Mutations in a nanobody directed at a Streptomyces DUF7848 protein

The target was a DUF7848 domain-containing protein from Streptomyces, possibly a single domain of it, and the binder was a 125-residue nanobody.

Target sequence: MSLGNEDDKPPLYSAECVQCPEKSEPHEEQESPELWCLMHAGRAHHWEFRGIVTNFFKVTPEEHLGQQ

Starting design: QVQLQESGGGLVQAGGSLRLSCAASGHTFSISAMGWFRQAPGKEREFVGAIIWKSGTTSYADSVKDRFTISRDNAKNTVYLEMNNLKPEDTAVYYCAALKRLRPGEGQILLTIYWGQGTQVTVSS

Predicted complex (target, then binder):
Amino acid sequence: MSLGNEDDKPPLYSAECVQCPEKSEPHEEQESPELWCLMHAGRAHHWEFRGIVTNFFKVTPEEHLGQQ
Amino acid sequence: QVQLQESGGGLVQAGGSLRLSCAASGHTFSISAMGWFRQAPGKEREFVGAIIWKSGTTSYADSVKDRFTISRDNAKNTVYLEMNNLKPEDTAVYYCAALKRLRPGEGQILLTIYWGQGTQVTVSS
Repeated sequence: MSLGNEDDKPPLYSAECVQCPEKSEPHEEQESPELWCLMHAGRAHHWEFRGIVTNFFKVTPEEHLGQQ
Repeated sequence: QVQLQESGGGLVQAGGSLRLSCAASGHTFSISAMGWFRQAPGKEREFVGAIIWKSGTTSYADSVKDRFTISRDNAKNTVYLEMNNLKPEDTAVYYCAALKRLRPGEGQILLTIYWGQGTQVTVSS
């Protein structure tokens, strides 16, 4: 077996507040979660956040035939 | 630490223009976005607009769209808010904010926000 990031699934980025349960939507770029953090901070006076990167992995079995 | 210093506030007549500046100093290399907020007396602090530092992409609240413009000067670590066609309802204390990425050394990414002290904008009719 081999592990690898699937090339056609880019990572997703999100943010979550560490001071309440609110989270951003996931996005394919970092900027939208960063904007969400600023908007949340203005509304909630919360200023610490966890940045999250979600990677996708596909485990591909190797062929198990004596020809390998 | 990051320190933010706003400037450029003051009194202006309705229909006028004003330019705010916010200079960032200290440990600025990991600032990922900067923004402007405002708070009128008796109201909650509200988002005005932001700029993503790397790309220069801007976003604005609907109430100021087409009247306000955010720009930056990377060499000075400074963000600007150009305010045009000002209205009495734009009267508020304007705050600069910076979103900074922190890497505490265990692979965890934390984001924290620094605030300026605010600058008063008063729009008379």

Every effect described here was scored on a predicted structure, and neither structures nor outcomes were confirmed by experiment. Numbering is sequential along each chain.

The starting design lay across a target helix and the adjacent strand. In CDR3, Ile109, Leu111 and Ile113 formed backbone hydrogen bonds with target Gly51, Phe49 and Trp47, respectively. Binder Leu99 rested against Glu34, Cys37 and Leu38 of the helix, while Arg101 bonded to target Gln30 and Glu34. Framework residues Phe37, Phe47 and Trp115, with Ile52 and Ser59 of CDR2, covered more of the helix. Each round mutated the incumbent, the best design so far.

1. Arg101Thr/Leu111Val/Ile113Tyr weakened the modelled interaction, and the starting design remained the incumbent. The variant could not be placed reliably, leaving its contacts unknown. It had given up the arginine's salt bridge to target Glu34 and changed both side chains touching target Phe49, so several causes were possible.

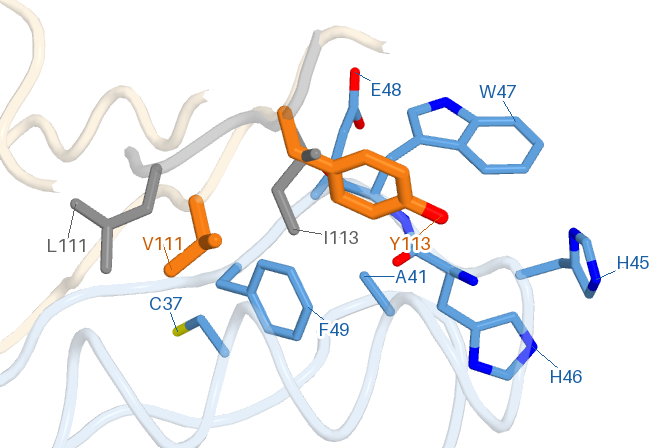
Ile113Tyr and Leu111Val, laid onto the earlier design's pose near target Ala41, Trp47 and Phe49, with old side chains gray, new ones orange and target residues blue. These views use one predicted model apiece and draw its polar contacts as dashes; a bond that most other predictions lack is treated as absent in the text.

2. Leu110Met/Thr112Met left the score essentially unchanged and was not retained. Leu110 had only grazed target Phe49, and Thr112 had hydrogen-bonded to the backbone of target Trp47. Both methionines lay against target Glu48 instead, perhaps offsetting the lost bond.

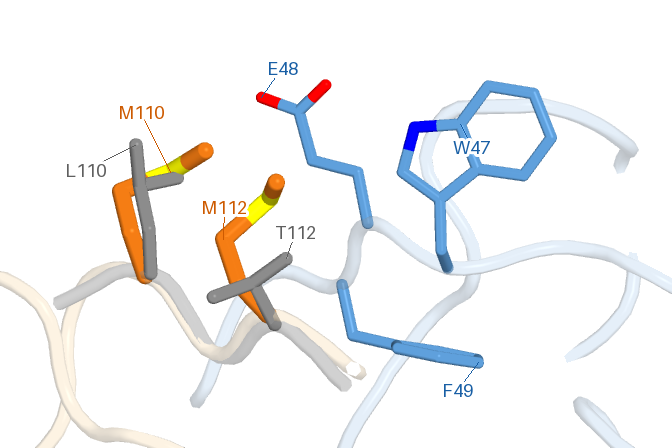
Thr112Met and Leu110Met beside target Trp47, Glu48 and Phe49.

3. With Arg101Asn/Leu110Ile, the modelled interaction was about as strong as before, and the incumbent stood. Asn101 kept neither of the arginine's bonds to target Gln30 and Glu34, while Ile110 still only brushed target Phe49. Elsewhere, binder Ser55 gained a hydrogen bond to target Glu31, and Ile109 a contact with target Gly51. The salt bridge therefore appeared dispensable.

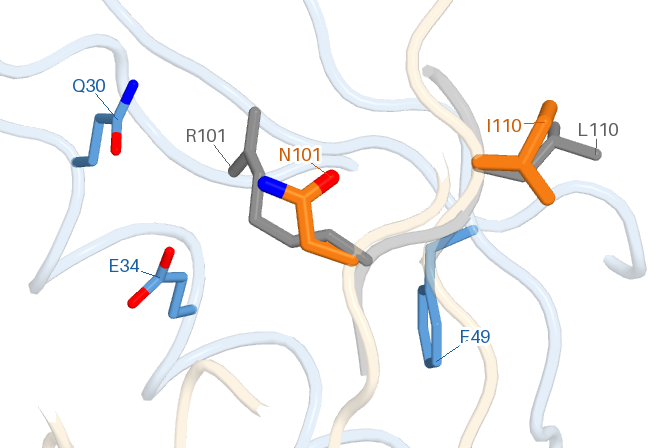
Arg101Asn and Leu110Ile with target Gln30, Glu34 and Phe49.

4. Ile52Lys/Ile113Trp was inferior by the score and was discarded. No dependable binding position emerged, although lysine might have complemented target Glu31, which Ile52 had touched. Ile113 had fitted among target Leu38, Ala41 and Phe49, a space possibly too small for tryptophan or the earlier tyrosine.

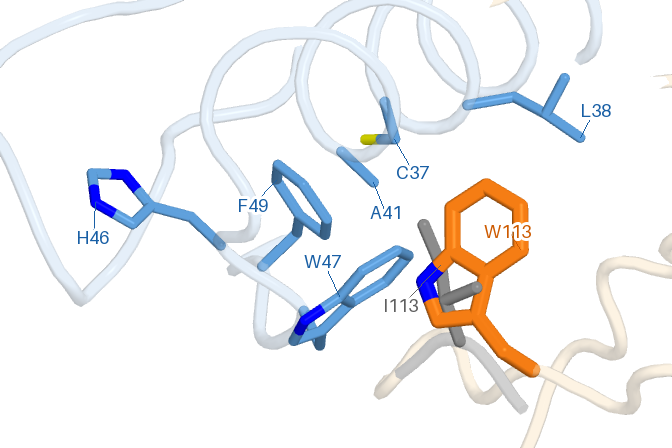
Ile113Trp among target Leu38, Ala41, Trp47 and Phe49.

5. Ser32Thr/Leu99Ala gave a weaker modelled interaction, with an uncertain placement, and was dropped. Ser32 in CDR1 had scarcely reached target Glu34, whereas Leu99 had covered target Glu34, Cys37 and Leu38. Losing most of that hydrophobic side chain was the likelier cause, though it was not isolated.

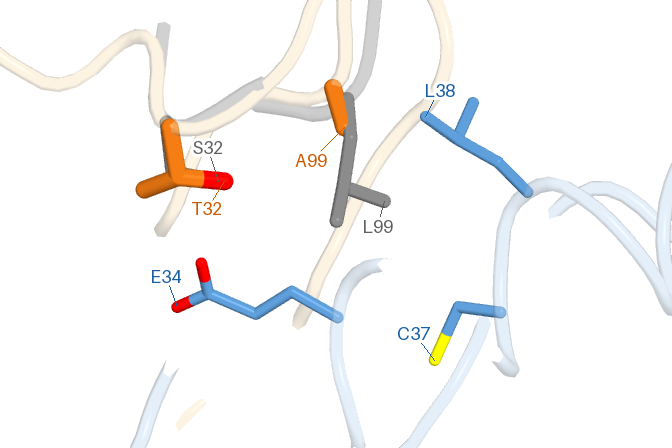
Leu99Ala and Ser32Thr facing target Glu34, Cys37 and Leu38.

6. Ser32Trp/Ser59Leu also scored below the incumbent and was set aside. Two small polar residues, beside target Glu34 and Leu35 respectively, had become larger and hydrophobic. Without a trustworthy model of the complex, the contacts could not explain the decline.

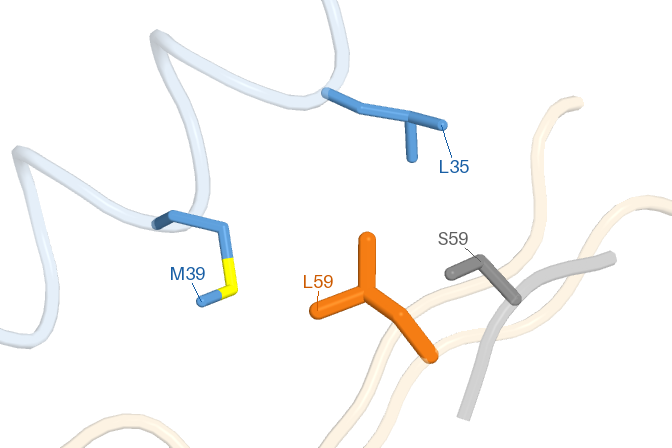
Ser59Leu near target Leu35 and Met39.

7. Ser59Glu/Leu111Met strengthened the modelled interaction and became the incumbent. Glu59 still touched target Leu35, and Met111 preserved both backbone pairing and side-chain contact with target Phe49. In the framework, Glu44 gained a hydrogen bond to target His45, Phe47 reached target Leu38, and Phe37 took over from Ile113 and Trp115 against target Ala41. The gain may have reflected this resettling, which neither mutation alone could be credited with.

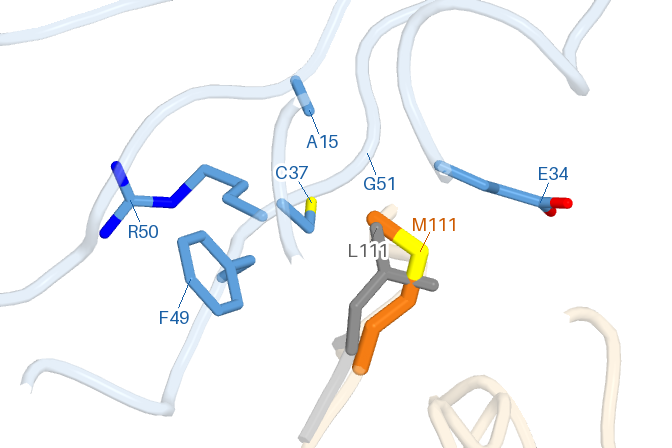
Leu111Met with target Glu34, Cys37, Phe49 and Gly51.

8. Under Ser55Tyr/Leu99Val/Gln108Tyr, the modelled interaction became much weaker, and the incumbent was kept. The prediction settled on no clear arrangement. Ser55 had hydrogen-bonded to target Glu31, and Gln108 had lain against target Arg50. Bulky rings at either site, or valine's shorter reach toward the helix, could have been responsible.

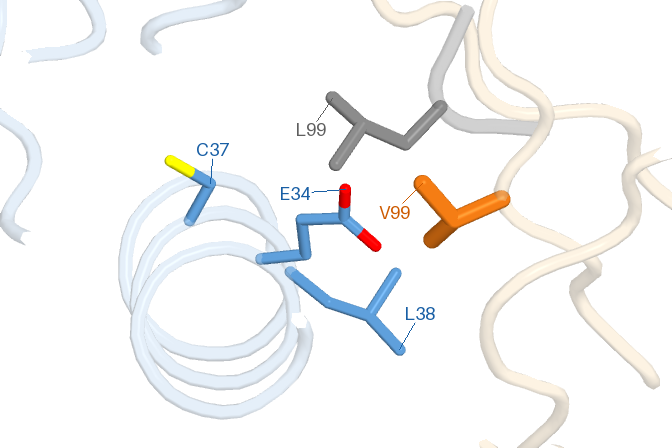
Leu99Val opposite target Glu34, Cys37 and Leu38.

9. Gly35Glu/Ile51Gly was far inferior by the score, lacked a credible docked position and was rejected. Neither binder residue, in CDR1 and CDR2 respectively, had touched the target consistently. Such positions commonly support the nanobody fold, so added charge and lost hydrophobic bulk may have acted indirectly.

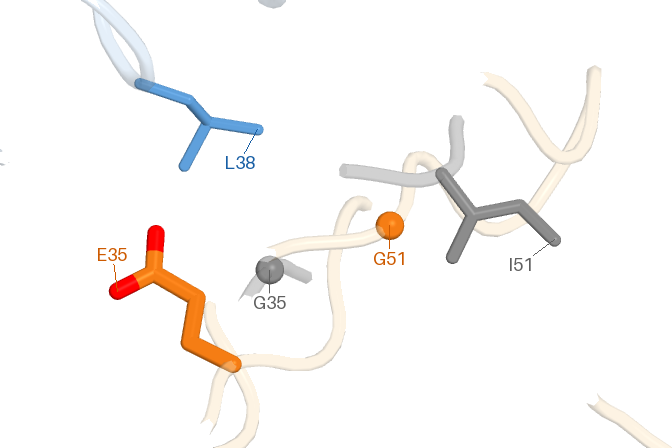
Gly35Glu and Ile51Gly in the binder, shown with target Leu38.

10. Ile52Pro/Ile109Thr proved superior by the score and was carried forward. Pro52 kept the contacts with target Glu31 and Leu35, and Thr109 kept the backbone bond to target Gly51. Binder Ser32 settled against target Glu34, while Ser55 lost its bond to target Glu31. Proline may have stiffened CDR2, and threonine suits an extended strand, but the contacts gave no clear explanation.

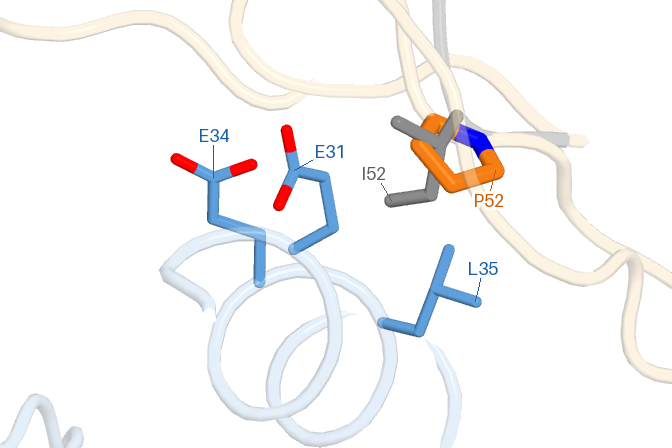
Ile52Pro beside target Glu31, Glu34 and Leu35.

11. Ala50Trp/Thr109Leu/Met111Ala sharply weakened the modelled interaction and was not adopted. The binder's position became uncertain. Ala50 in CDR2 had sat against target Leu38, where tryptophan may not have fitted. The other mutations altered residues paired with the target strand, with alanine removing most of the side chain that had covered target Phe49.

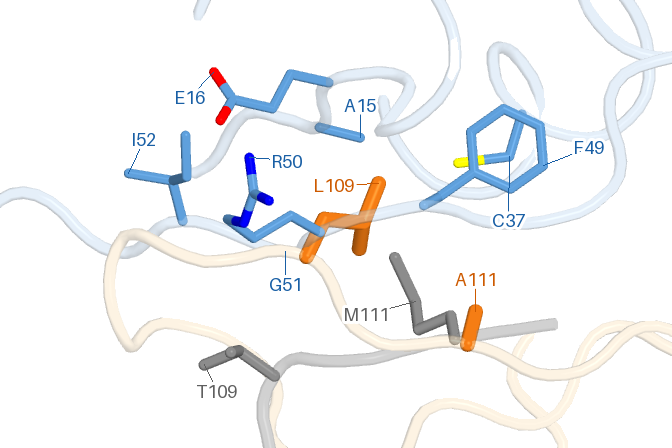
Met111Ala and Thr109Leu, laid onto the earlier design's pose near target Phe49, Arg50 and Gly51.

12. Ala50Tyr/Thr112Gly likewise fell far below the incumbent, which stayed in place. No reliable complex was predicted. A second aromatic residue facing target Leu38 again suggested crowding. Methionine had been tolerated without Thr112's bond to target Trp47, but glycine could additionally have loosened the paired stretch of CDR3.

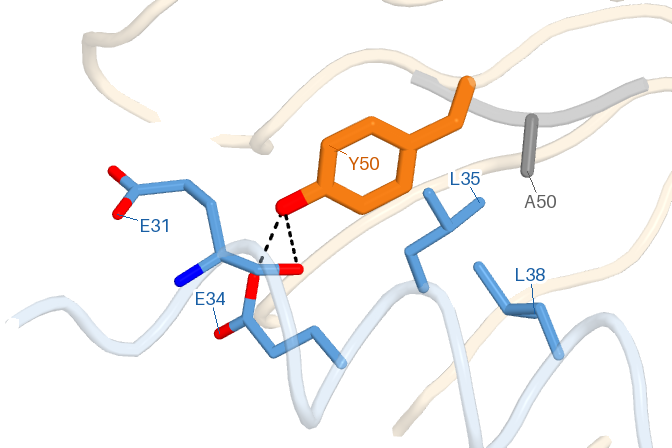
Ala50Tyr facing target Glu31, Glu34, Leu35 and Leu38.

13. Leu99Val/Thr109Leu/Ile113Glu produced a much weaker modelled interaction and was abandoned, again without a well-defined placement. Ile113 had been touching target Leu38, Trp47 and Phe49, nonpolar surroundings that would poorly accommodate a carboxylate. Both other mutations had already appeared in inferior variants, so the loss could not be apportioned.

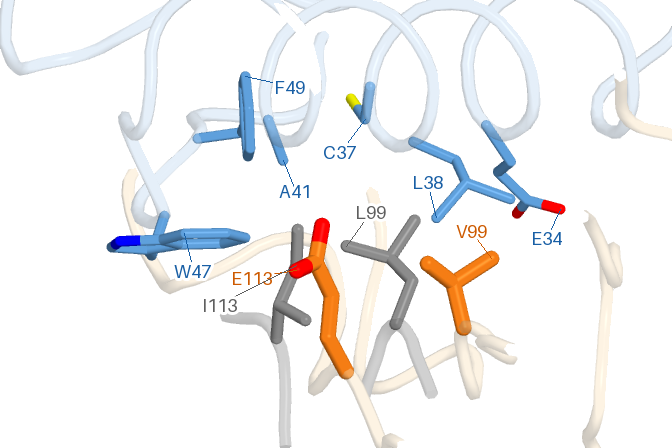
Ile113Glu and Leu99Val with target Cys37, Leu38, Trp47 and Phe49.

14. Ser32Leu/Leu99Arg was inferior by the score and did not displace the incumbent. Leu32 extended its contact from target Glu34 to Gln30 and Glu31, and Arg99 kept the leucine's partners while adding a salt bridge to target Glu34. However, binder Thr109 and Val-sized neighbours along CDR3 fared differently: the backbone bonds from positions 109 and 113 to target Gly51 and Trp47 disappeared, as did Met111's side-chain contact with target Phe49. Gains on the helix apparently came at the expense of strand pairing.

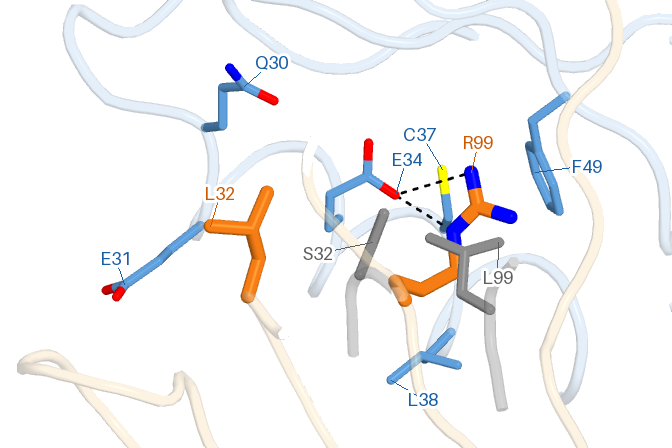
Leu99Arg and Ser32Leu against target Gln30, Glu31, Glu34, Cys37 and Leu38.

15. Glu59Ser/Met111Tyr/Ile113Val made the modelled interaction much stronger and became the incumbent. Tyr111 retained the pairing and packing with target Phe49, added contact with target Glu34 and Gly51, and hydrogen-bonded to target Gln30 and Glu34. Val113 kept the backbone bond to target Trp47 and fitted among target Leu38, Ala41 and Phe49. The restored Ser59 only skimmed target Leu35, while framework Arg45 gained a bond to target His45. Tyrosine's bridging of helix and strand was a plausible, though unisolated, source of the gain.

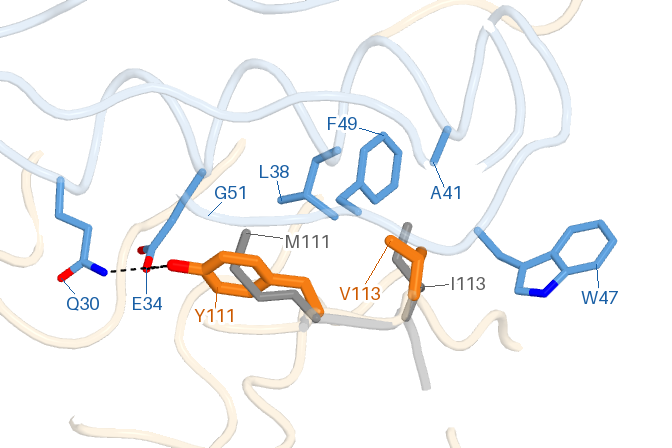
Met111Tyr and Ile113Val with target Gln30, Glu34, Leu38, Ala41 and Phe49.

16. Leu99Asn/Tyr111Phe was markedly inferior by the score and was not kept. Phe111 preserved the ring contacts and backbone pairing but, lacking a hydroxyl, lost the bonds to target Gln30 and Glu34. Asn99 bonded to the backbone of target Glu34 and still touched Leu38, but left Cys37. Binder Thr112 also lost its bond to target Trp47. The missing hydroxyl and the more polar residue at 99 may both have contributed.

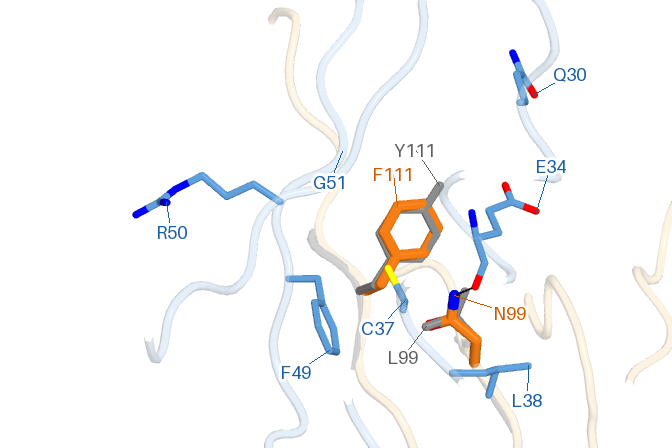
Tyr111Phe and Leu99Asn with target Gln30, Glu34, Cys37, Leu38 and Phe49.

The best design overall came from round 15 and differed from the start by Ile52Pro/Ile109Thr/Leu111Tyr/Ile113Val. Its interface was predicted with confidence and was far superior by the score.

Final design: QVQLQESGGGLVQAGGSLRLSCAASGHTFSISAMGWFRQAPGKEREFVGAIPWKSGTTSYADSVKDRFTISRDNAKNTVYLEMNNLKPEDTAVYYCAALKRLRPGEGQTLYTVYWGQGTQVTVSS

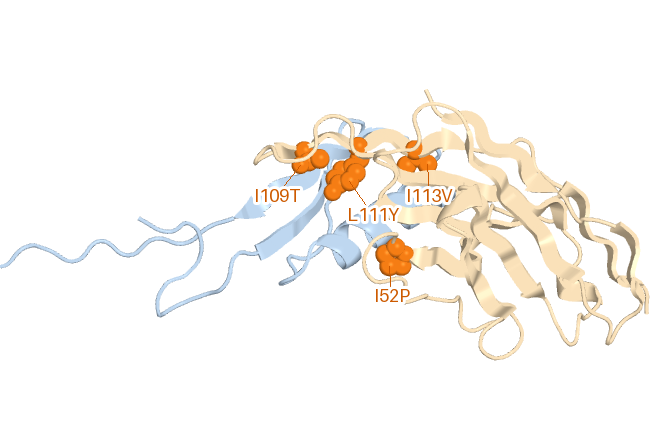
The whole final complex, with the target pale blue, the binder pale orange and side chains differing from the start as orange spheres.

Against this target, the predictions favored a binder that held helix and strand together. Binder positions 109, 111 and 113 carried the backbone pairing with target Gly51, Phe49 and Trp47. The preferred side chains were threonine or isoleucine at 109, a compact aliphatic residue at 113, and tyrosine at 111, whose ring covered the strand while its hydroxyl could reach target Gln30 and Glu34. On the helix, the predictions favored leucine at binder position 99, proline or isoleucine at 52, and small residues at 32 and 50, with framework Phe37, Phe47 and Trp115 kept as hydrophobic cover. Binder positions 59, 101, 110 and 112 tolerated some variation.

The changes to avoid were replacing Leu99, placing aromatic residues at 50, adding bulk or negative charge at 113, shortening 111, and gaining helix contacts at the cost of strand pairing. Because mutations were always combined, these preferences remained inferences about individual positions.